Researcher: An arginine juts from a positively charged helix at the centre of this site, on the protein component of bacterial ribonuclease P. The target sequence is: MRIGHIRRRSDFVRIAAKKRKWVSLGLILQVDQTLKEDLLEGTPLRVGYTASKKIGGAVKRNRAKRRLRAAVAHVMPFSAKNGNDYVVIARKATLTRRFEDLQADLKKALEKTEAAKIMQTKK

The starting design, an 87-residue minibinder, is: SDEEYMKKLLSEENIRDLMEELGKMSSEEFAELYELFQREYRDYIKAGEKGGGLESEYGREFKPLLFEVIAEGIIFKEALRRILARQ

The predicted pose of the binder on its target:
């Protein structure tokens, strides 16, 4: 299984306009259904990342996005519903929050946006 | 490939942009950021080990992230060398 990547600005605009989101200390999650024309076999969900200039310069933004990608890689294959586009937005705390706490933030955000899979056993 | 990804991360344009930013930092900011890089590296190693090692299917999800941290670490060290050489 592969996590798809959202790259088009129009996708980011669409997902933000849906207003289906959750704000946590370490990240903000936005969710929308993947458009039918963008559904690909073998990529059951897609994720995009943003980090505003308020986070800092390129070094800090690169680090923030990388930490979000790591949390997504750890959490989404097991916990996130298929058929959705997700945008994960960095916050200031993304830079320093414990990695396990970023993971927990993401799991909670999936639940709060009704995008969490039904869990039978913990993974 | 891992080598192609690393070459992209170490491209001349990427290095130039990061070196400019790193060169503007105070010594305290530089040291703080360096420690954050080291902690991030350890976190990803640990995460990969929980999945049965970095060569396992799960652990391989973290390899590109480790390459990024290593590449930025190389750039960070070069920026420091240039700053000290000008002092």
């Amino acid at each position: 299984m592969r996590i798809g990547h959202i790259r088009r600005r129009s996708d980011f605009v669409r997902i933000a306009a849906k207003k289906r989101k959750w704000v946590s200390l370490g990240l903000i999650l936005q969710v929308d259904q993947t458009l039918k024309e963008d559904l690909l076999e073998g990529t059951p969900l897609r994720v995009g990342y943003t980090a505003s200039k308020k986070i800092g310069g390129a070094v800090k933004r690169n680090r923030a996005k990388r930490r979000l990608r790591a949390a997504v890689a750890h959490v989404m294959p097991f916990s996130a519903k298929n058929g959705n586009d997700y945008v994960v937005i960095a916050r200031k705390a993304t830079l320093t929050r414990r990695f396990e706490d970023l993971q927990a933030d993401l799991k909670k955000a999936l639940e709060k946006t009704e995008a969490a899979k039904i869990m039978q056993t913990k993974k | 490939s891992d080598e192609e990804y690393m070459k992209k991360l170490l491209s001349e344009e990427n290095i130039r942009d990061l070196m400019e930013e790193l060169g503007k930092m105070s010594s305290e900011e530089f040291a703080e950021l360096y420690e954050l890089f080291q902690r991030e590296y350890r976190d990803y190693i640990k995460a990969g080990e929980k999945g049965g090692g970095l060569e396992s299917e799960y652990g391989r999800e973290f390899k590109p992230l480790l390459f990024e941290v290593i590449a930025e670490g190389i750039i960070f060290k070069e920026a420091l060398r240039r700053i000290l050489a000008r002092q």

Modeller: That residue is the target's Arg66, with Val59 towards one end of the site and His74, Phe78 and Phe99 towards the other. All structures and effects here come from comparing computed complexes, and none is measured.

Researcher: The first candidate combines Glu21Asp, Glu61His, Leu65Phe and Glu68Phe. In that order, the original residues meet the target at Gly57 to Val59, at Ala73, at Arg69 and Ala70, and through salt bridges to Arg66 and Arg69. Any predicted binding penalty?

Modeller: Yes, a large one, with no reliable pose. Losing the binder's Glu68 charge may contribute, but four simultaneous mutations prevent assigning blame.

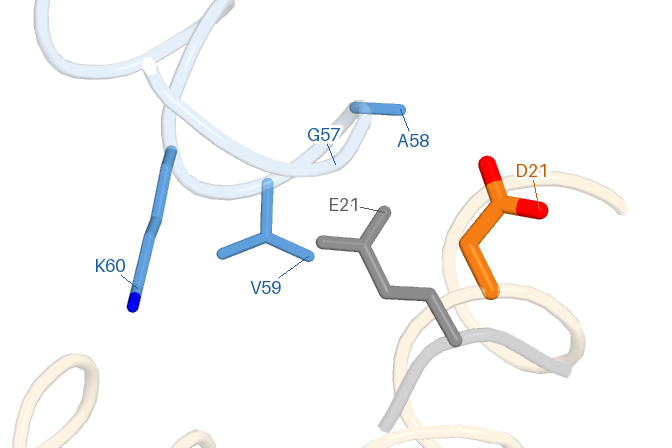
Glu21Asp overlaid on the earlier pose near target Gly57 to Lys60, with the old side chain gray, the new one orange and target residues blue. Here and below, any dashes link polar atoms that lie close in one sampled model; the discussion ignores those that don't recur across predictions.

Researcher: Binder Leu18 touches target Ala58 and Val59, and binder Tyr58 hydrogen-bonds to target His74. The binder's Glu68 and Val69 both lie against target Arg66. If I introduce Leu18Lys, Tyr58Phe, Glu68Tyr and Val69Trp, does predicted binding go down?

Modeller: Yes, it drops sharply, and the binder's placement becomes uncertain. Removing an acid and adding bulk beside target Arg66 could be responsible, though neither is isolated.

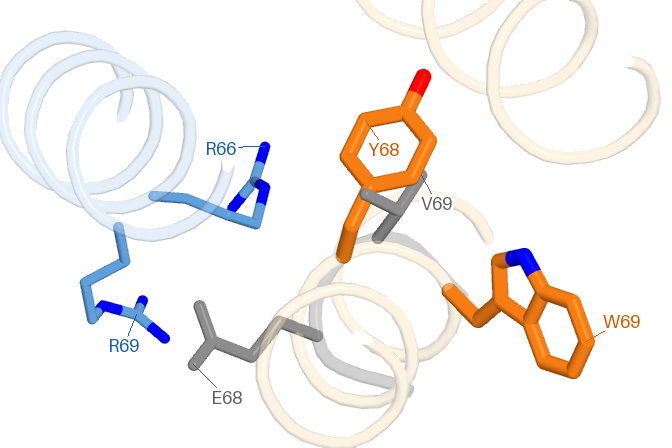
Glu68Tyr and Val69Trp overlaid on the earlier pose, beside target Arg66 and Arg69.

Researcher: Glu61, in the binder's fourth helix, rests on target Ala73. Is Glu61Pro harmful or helpful?

Modeller: Very harmful in this design, the prediction suggests. No dependable pose emerges. Proline restricts the backbone, which this sequence may accommodate poorly, but the contacts do not settle the cause.

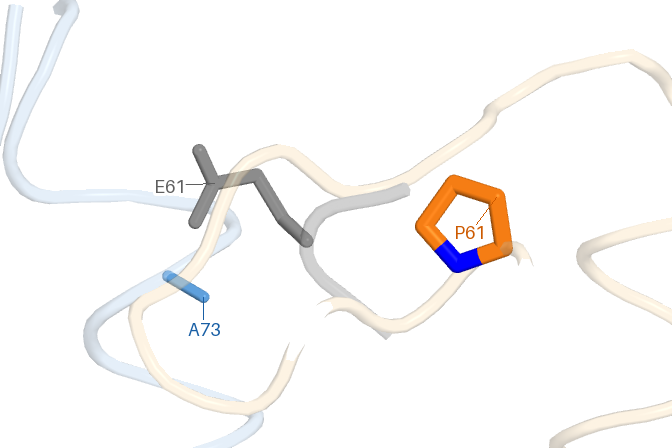
Glu61Pro overlaid on the earlier pose, beside target Ala73.

Researcher: Next come Leu18Met, Glu40Gln, Tyr44Asp and Leu65Gln. Besides the leucine contacts already described, binder Glu40 forms salt bridges with target Arg63 and Arg66, and binder Tyr44 covers target Arg66 and Ala70. Characterise the effect on binding.

Modeller: Unfavourable: predicted binding suffers greatly, leaving no trustworthy pose. The combination removes both salt bridges and an aromatic ring from the central contact, a plausible joint cause.

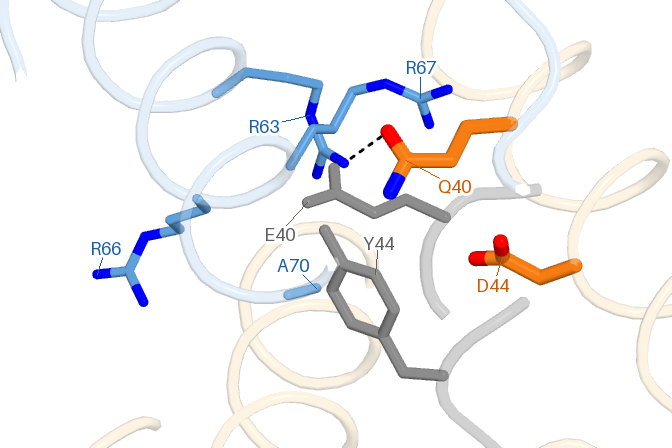
Glu40Gln and Tyr44Asp with target Arg63, Arg66, Arg67 and Ala70.

Researcher: Binder Glu21 nestles against target Gly57 to Val59, hydrogen-bonding to the backbone of Ala58 between them. What does Glu21Arg do to affinity?

Modeller: It greatly reduces predicted affinity, and the pose is unresolved. A target helix begins here, and its exposed backbone NH groups probably suit an acid much better than a positive side chain.

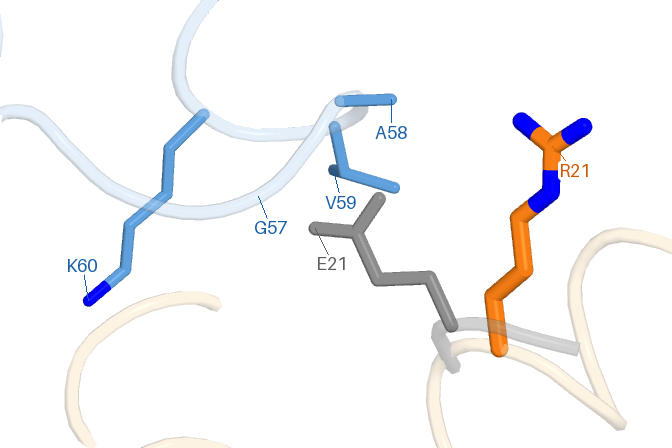
Glu21Arg with target Gly57, Ala58, Val59 and Lys60.

Researcher: Phe37, in the binder's third helix, only grazes target Arg63. Any binding penalty from Phe37Leu?

Modeller: None; it is a large predicted bonus, and this candidate replaces the start as the running best. Leucine lightly brushes target Arg63 and Arg66, which hardly explains the gain. The smaller side chain may let the surrounding helices settle better.

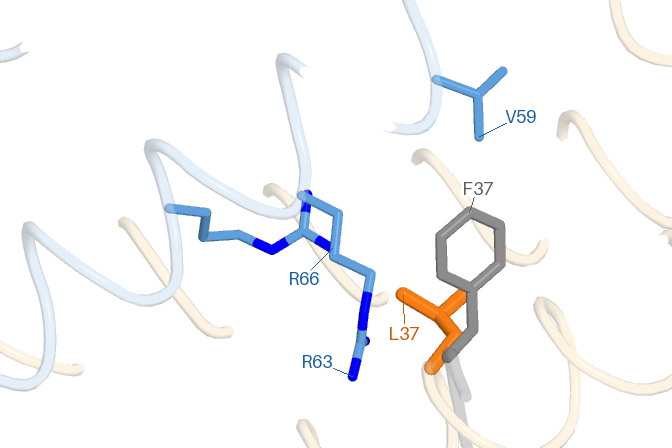
Phe37Leu with target Val59, Arg63 and Arg66.

Researcher: Phe76, in the binder's fourth helix, presses against target Val59. If I add Phe76Tyr, does binding go down?

Modeller: Yes, predicted binding drops steeply, without a convincing pose. The added hydroxyl may be costly to bury in a nonpolar contact.

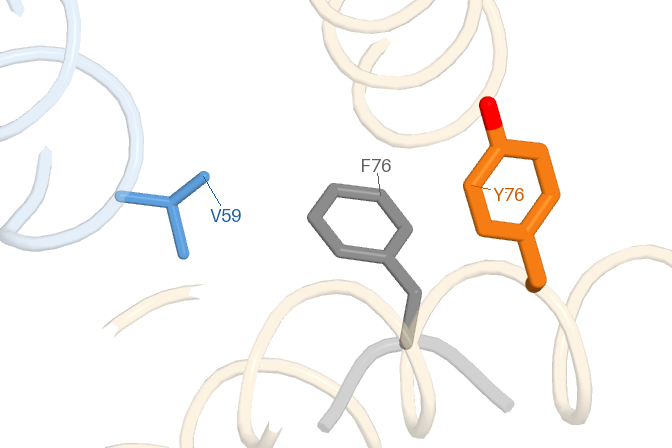
Phe76Tyr overlaid on the earlier pose, beside target Val59.

Researcher: Is Glu40Arg harmful or helpful? It replaces the third-helix acid paired with target Arg63 and Arg66.

Modeller: Very harmful, by prediction, and the binder cannot be placed reliably. Reversing the charge probably turns attraction to those arginines into repulsion.

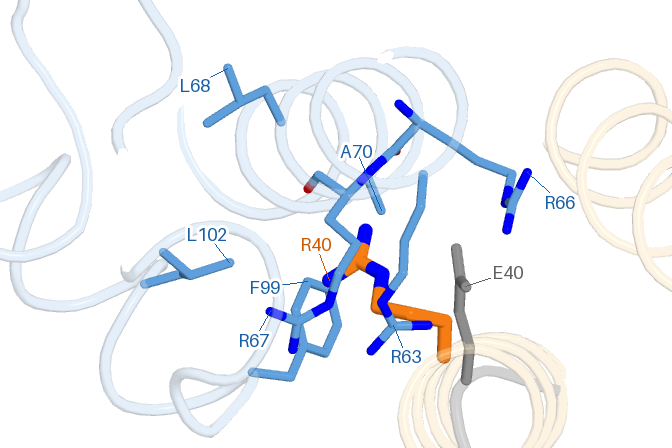
Glu40Arg overlaid on the earlier pose, among target residues including Arg63, Arg66 and Arg67.

Researcher: Gly51, further along that binder helix, has no stable target contact. Characterise the effect of Gly51Leu.

Modeller: Favourable: predicted binding improves, and the mutation joins Phe37Leu in the running best. Leucine lies against target His74 and Phe78. Covering those rings probably outweighs the loss of binder Tyr58's hydrogen bond to the histidine.

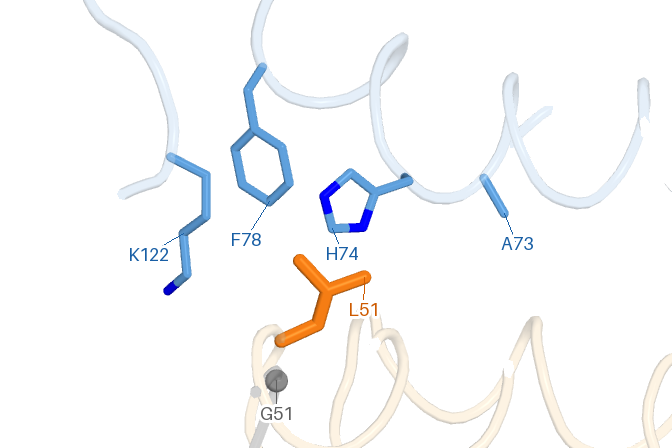
Gly51Leu with target Ala73, His74, Phe78 and Lys122.

Researcher: Arg60, in the binder's fourth helix, sits near another positive charge, target Arg2. What does Arg60Met do to affinity?

Modeller: It reduces predicted affinity severely, with no clear pose. Relieving repulsion ought to help, so the contacts do not explain this result.

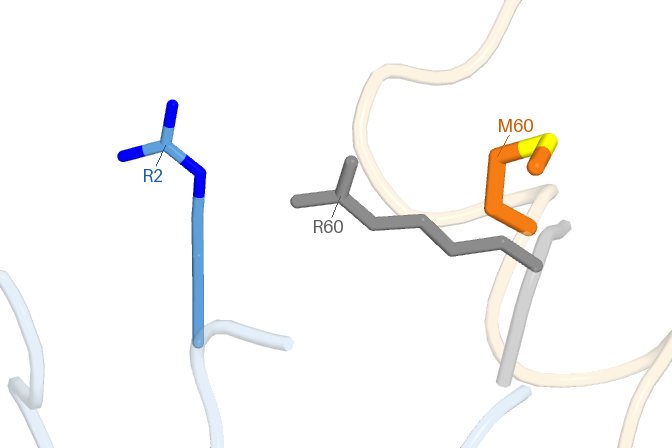
Arg60Met with target Arg2.

Researcher: Any binding penalty from Glu40Gln alone, at the acid bridging target Arg63 and Arg66?

Modeller: Yes, a heavy predicted penalty, and the placement is uncertain. Glutamine keeps roughly the same size and remains polar, which suggests that the negative charge is what matters.

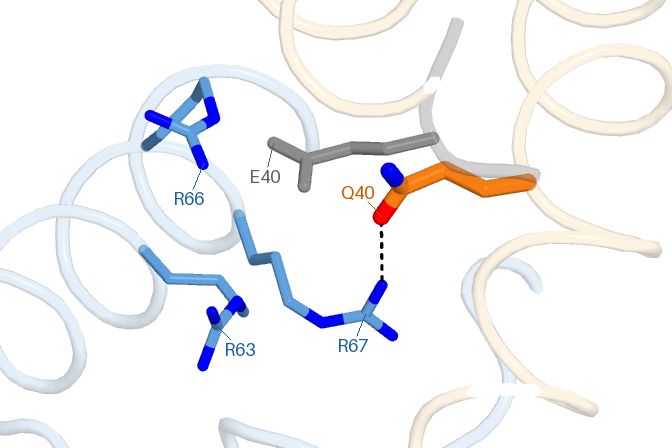
Glu40Gln with target Arg63, Arg66 and Arg67.

Researcher: Lys50, in the binder's third helix, makes no lasting target contact. If I introduce Lys50Arg, does binding go down?

Modeller: No, predicted binding holds about steady, and the running best stays. Arginine also finds no regular partner, as might be expected of a conservative swap outside the contact surface.

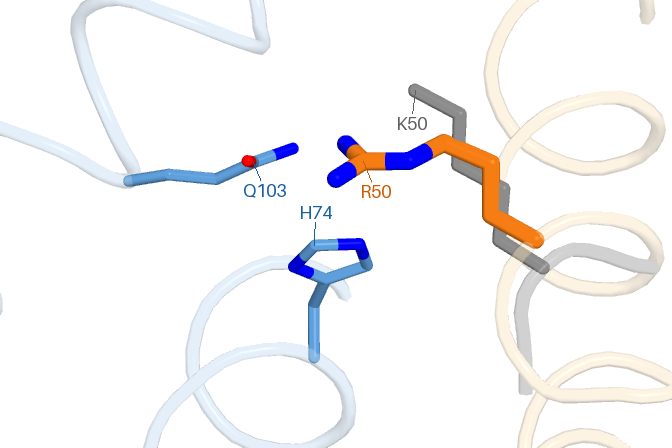
Lys50Arg with target His74 and Gln103.

Researcher: Binder Glu61 now only skims target Arg2 and Ala73. Is Glu61Gln harmful or helpful?

Modeller: Neither, according to the prediction, so it is not kept. Glutamine rests on target Ala73, and the charge here seems dispensable.

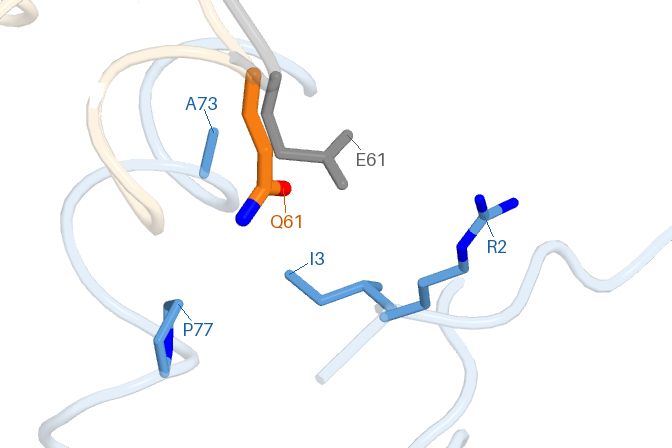
Glu61Gln with target Arg2, Ile3, Ala73 and Pro77.

Researcher: Glu57, in a binder loop, hydrogen-bonds to the backbone of target Met1. Characterise the effect of Glu57Leu.

Modeller: Unfavourable: modelled binding suffers badly. The pose shifts, with leucine against target Phe99. Binder Glu21 and Leu22 lose hold of target Val59, while the binder's third helix gains contacts with that valine and target Lys60. The loop's hydrogen bond may help keep the whole binder aligned.

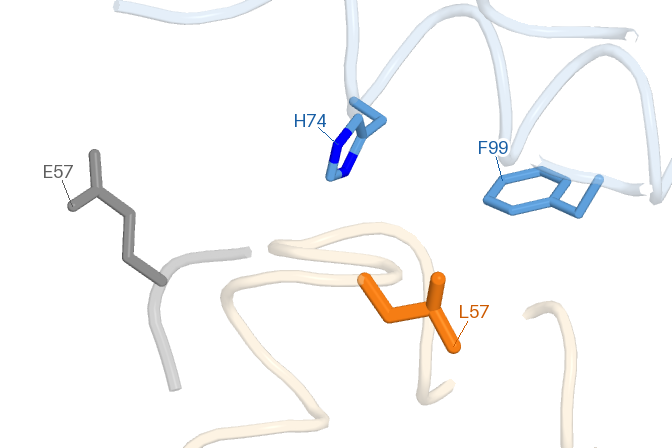
Glu57Leu with target His74 and Phe99, the old binder overlaid on the new pose.

Researcher: Binder Glu21 and Glu57 hydrogen-bond to the target backbone, binder Asp43 leans on target Phe99, and binder Ala47 grazes target His74 and Phe99. What do Glu21Trp, Asp43Val, Ala47Tyr and Glu57Tyr together do to affinity?

Modeller: They greatly reduce predicted affinity. In a different pose, binder Trp21 meets target Lys60, Leu95 and Thr96, binder Tyr57 brushes target Ala73, and the other two lack steady contacts. Losing both backbone anchors may explain the move, but no mutation is isolated.

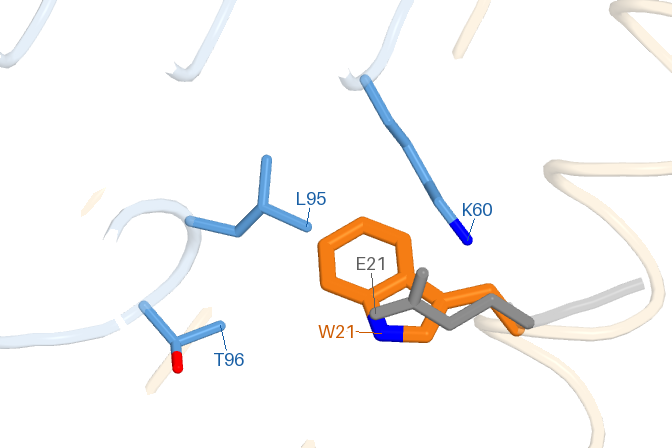
Glu21Trp with target Lys60, Leu95 and Thr96, the old binder overlaid on the new pose.

Researcher: Asp17 and Gly23, in the binder's second helix, have no steady target partners. Binder Glu40 bridges target Arg63 and Arg66, and binder Glu61 skims target Arg2 and Ala73. Any binding penalty from combining Asp17Gln, Gly23Met, Glu40Asp and Glu61Pro?

Modeller: None; it is a predicted bonus, and all four enter the running best. Binder Asp40 pairs with target Arg67 as well as Arg63 and Arg66, although binder Arg39 now sits close to that positive cluster. Binder Gln17 and Met23 make no stable target contact, and the proline just reaches target Ala73. The shorter acid may fit better, but cannot take sole credit. Glu61Pro, damaging alone in the starting design, is tolerated here, so its effect seems to depend on the surrounding sequence.

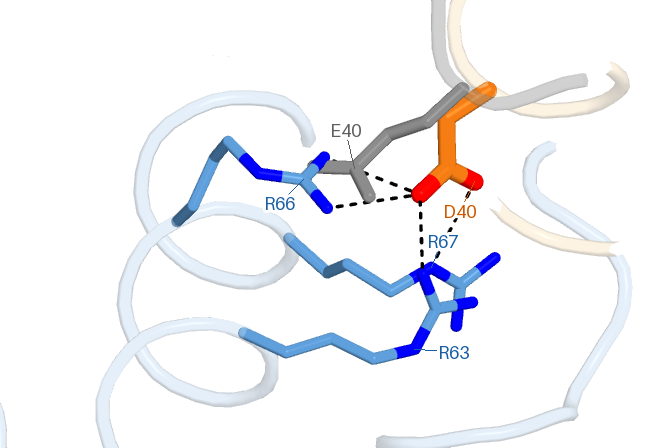
Glu40Asp with target Arg63, Arg66 and Arg67.

Researcher: Binder Glu21 and Leu22 both touch target Val59. Binder Phe62 sits among target Ala70, Ala73, His74 and Phe99, and binder Leu65 on target Arg69 and Ala70. If I introduce Glu21His, Leu22Gln, Phe62Tyr and Leu65Met, does binding go down?

Modeller: Yes, predicted binding drops a long way. The tyrosine hydrogen-bonds to target His74 and the methionine keeps the leucine's partners. However, binder His21 lacks the backbone hydrogen bonds, and binder Gln22 and Phe76 lose target Val59. Loosening that end probably outweighs the new bond.

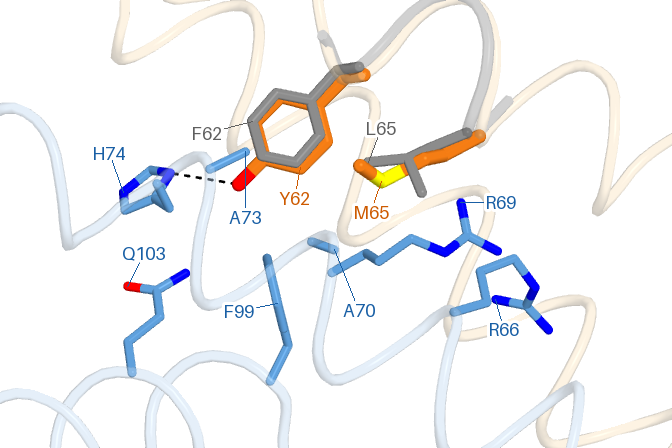
Phe62Tyr and Leu65Met among target residues including Arg69, Ala70, His74 and Phe99.

Researcher: Leu33, in the binder's third helix, now lightly touches target Lys60 and Arg63. Is Leu33Asp harmful or helpful?

Modeller: Neither, the prediction suggests, and it is not carried forward. Aspartate forms a salt bridge with target Lys60, but binder Asp40 and Tyr44 lose their polar bonds to target Arg66. The gains and losses may cancel.

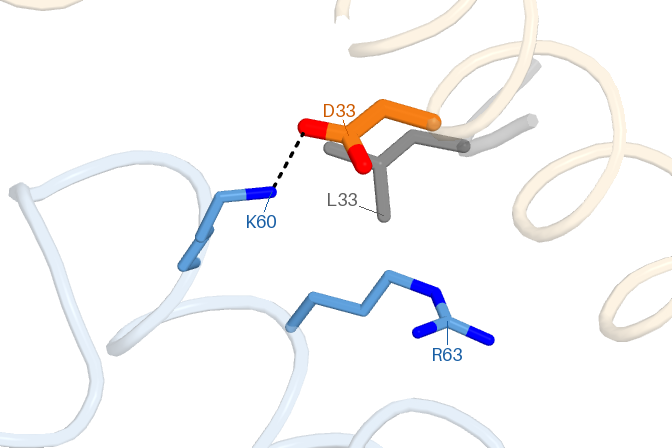
Leu33Asp with target Lys60 and Arg63.

Researcher: Binder Glu21 touches target Gly57 and Val59 and hydrogen-bonds to the backbone of target Ala58 and Val59. Characterise the effect of Glu21Asp alone.

Modeller: Neutral: predicted binding is essentially unaltered, and the running best stays. Aspartate preserves those contacts, so either acid seems to serve. That hints that the first candidate suffers from its other mutations, though the surrounding sequence differs.

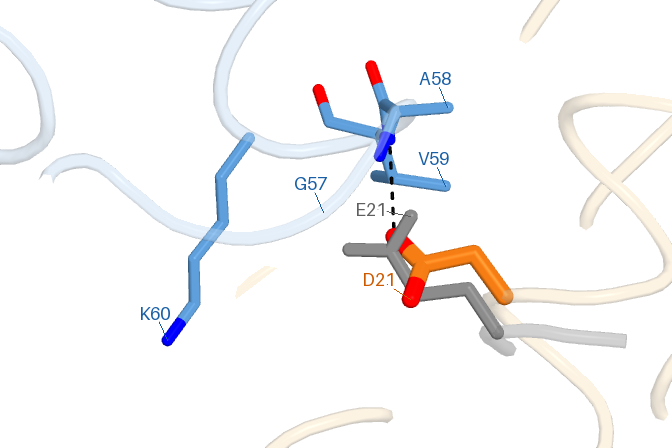
Glu21Asp with target Gly57, Ala58, Val59 and Lys60.

Researcher: Which candidate is best overall?

Modeller: The one carrying Asp17Gln, Gly23Met, Phe37Leu, Glu40Asp, Gly51Leu and Glu61Pro. It ranks far above the start, with a confidently predicted interface. Its sequence is: SDEEYMKKLLSEENIRQLMEELMKMSSEEFAELYELLQRDYRDYIKAGEKLGGLESEYGRPFKPLLFEVIAEGIIFKEALRRILARQ

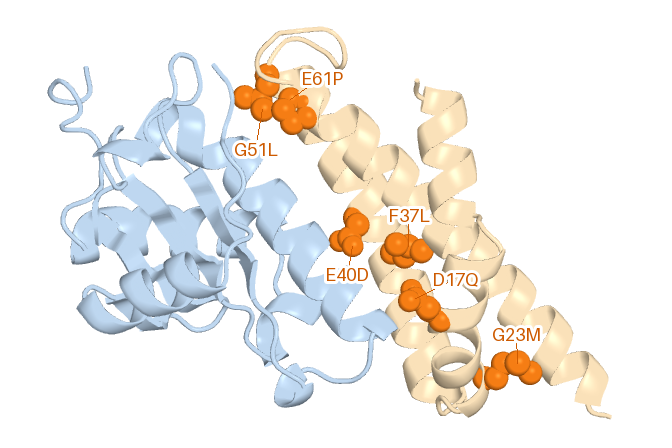
The whole final complex, with the target pale blue, the binder pale orange and side chains that differ from the start as orange spheres.

Researcher: What does this target want from a binder?

Modeller: The predictions favour acids facing the central arginines, with nonpolar contacts on both sides. The clearest need for negative charge is at binder position 40. The binder's Glu68 and Glu72 add salt bridges, while its Tyr44, Leu65 and Val69 lie against the same target helix.

Around target Val59, they favour the binder's hydrophobic Leu18, Leu22 and Phe76, plus an acid at position 21 to accept backbone hydrogen bonds. Around target His74, Phe78 and Phe99, they favour the binder's Leu51, Tyr58 and Phe62, with its Glu57 holding the target's first residue. They also prefer leucine to phenylalanine at binder position 37 and arginine to methionine at 60, for reasons the contacts leave open.

They disfavour a neutral or positive replacement at binder position 40, arginine at 21, a hydroxyl on the ring at 76 and leucine at 57. A new contact brings no predicted benefit in these candidates when it comes with a weaker hold on target Arg66's charge or on the backbone around target Val59.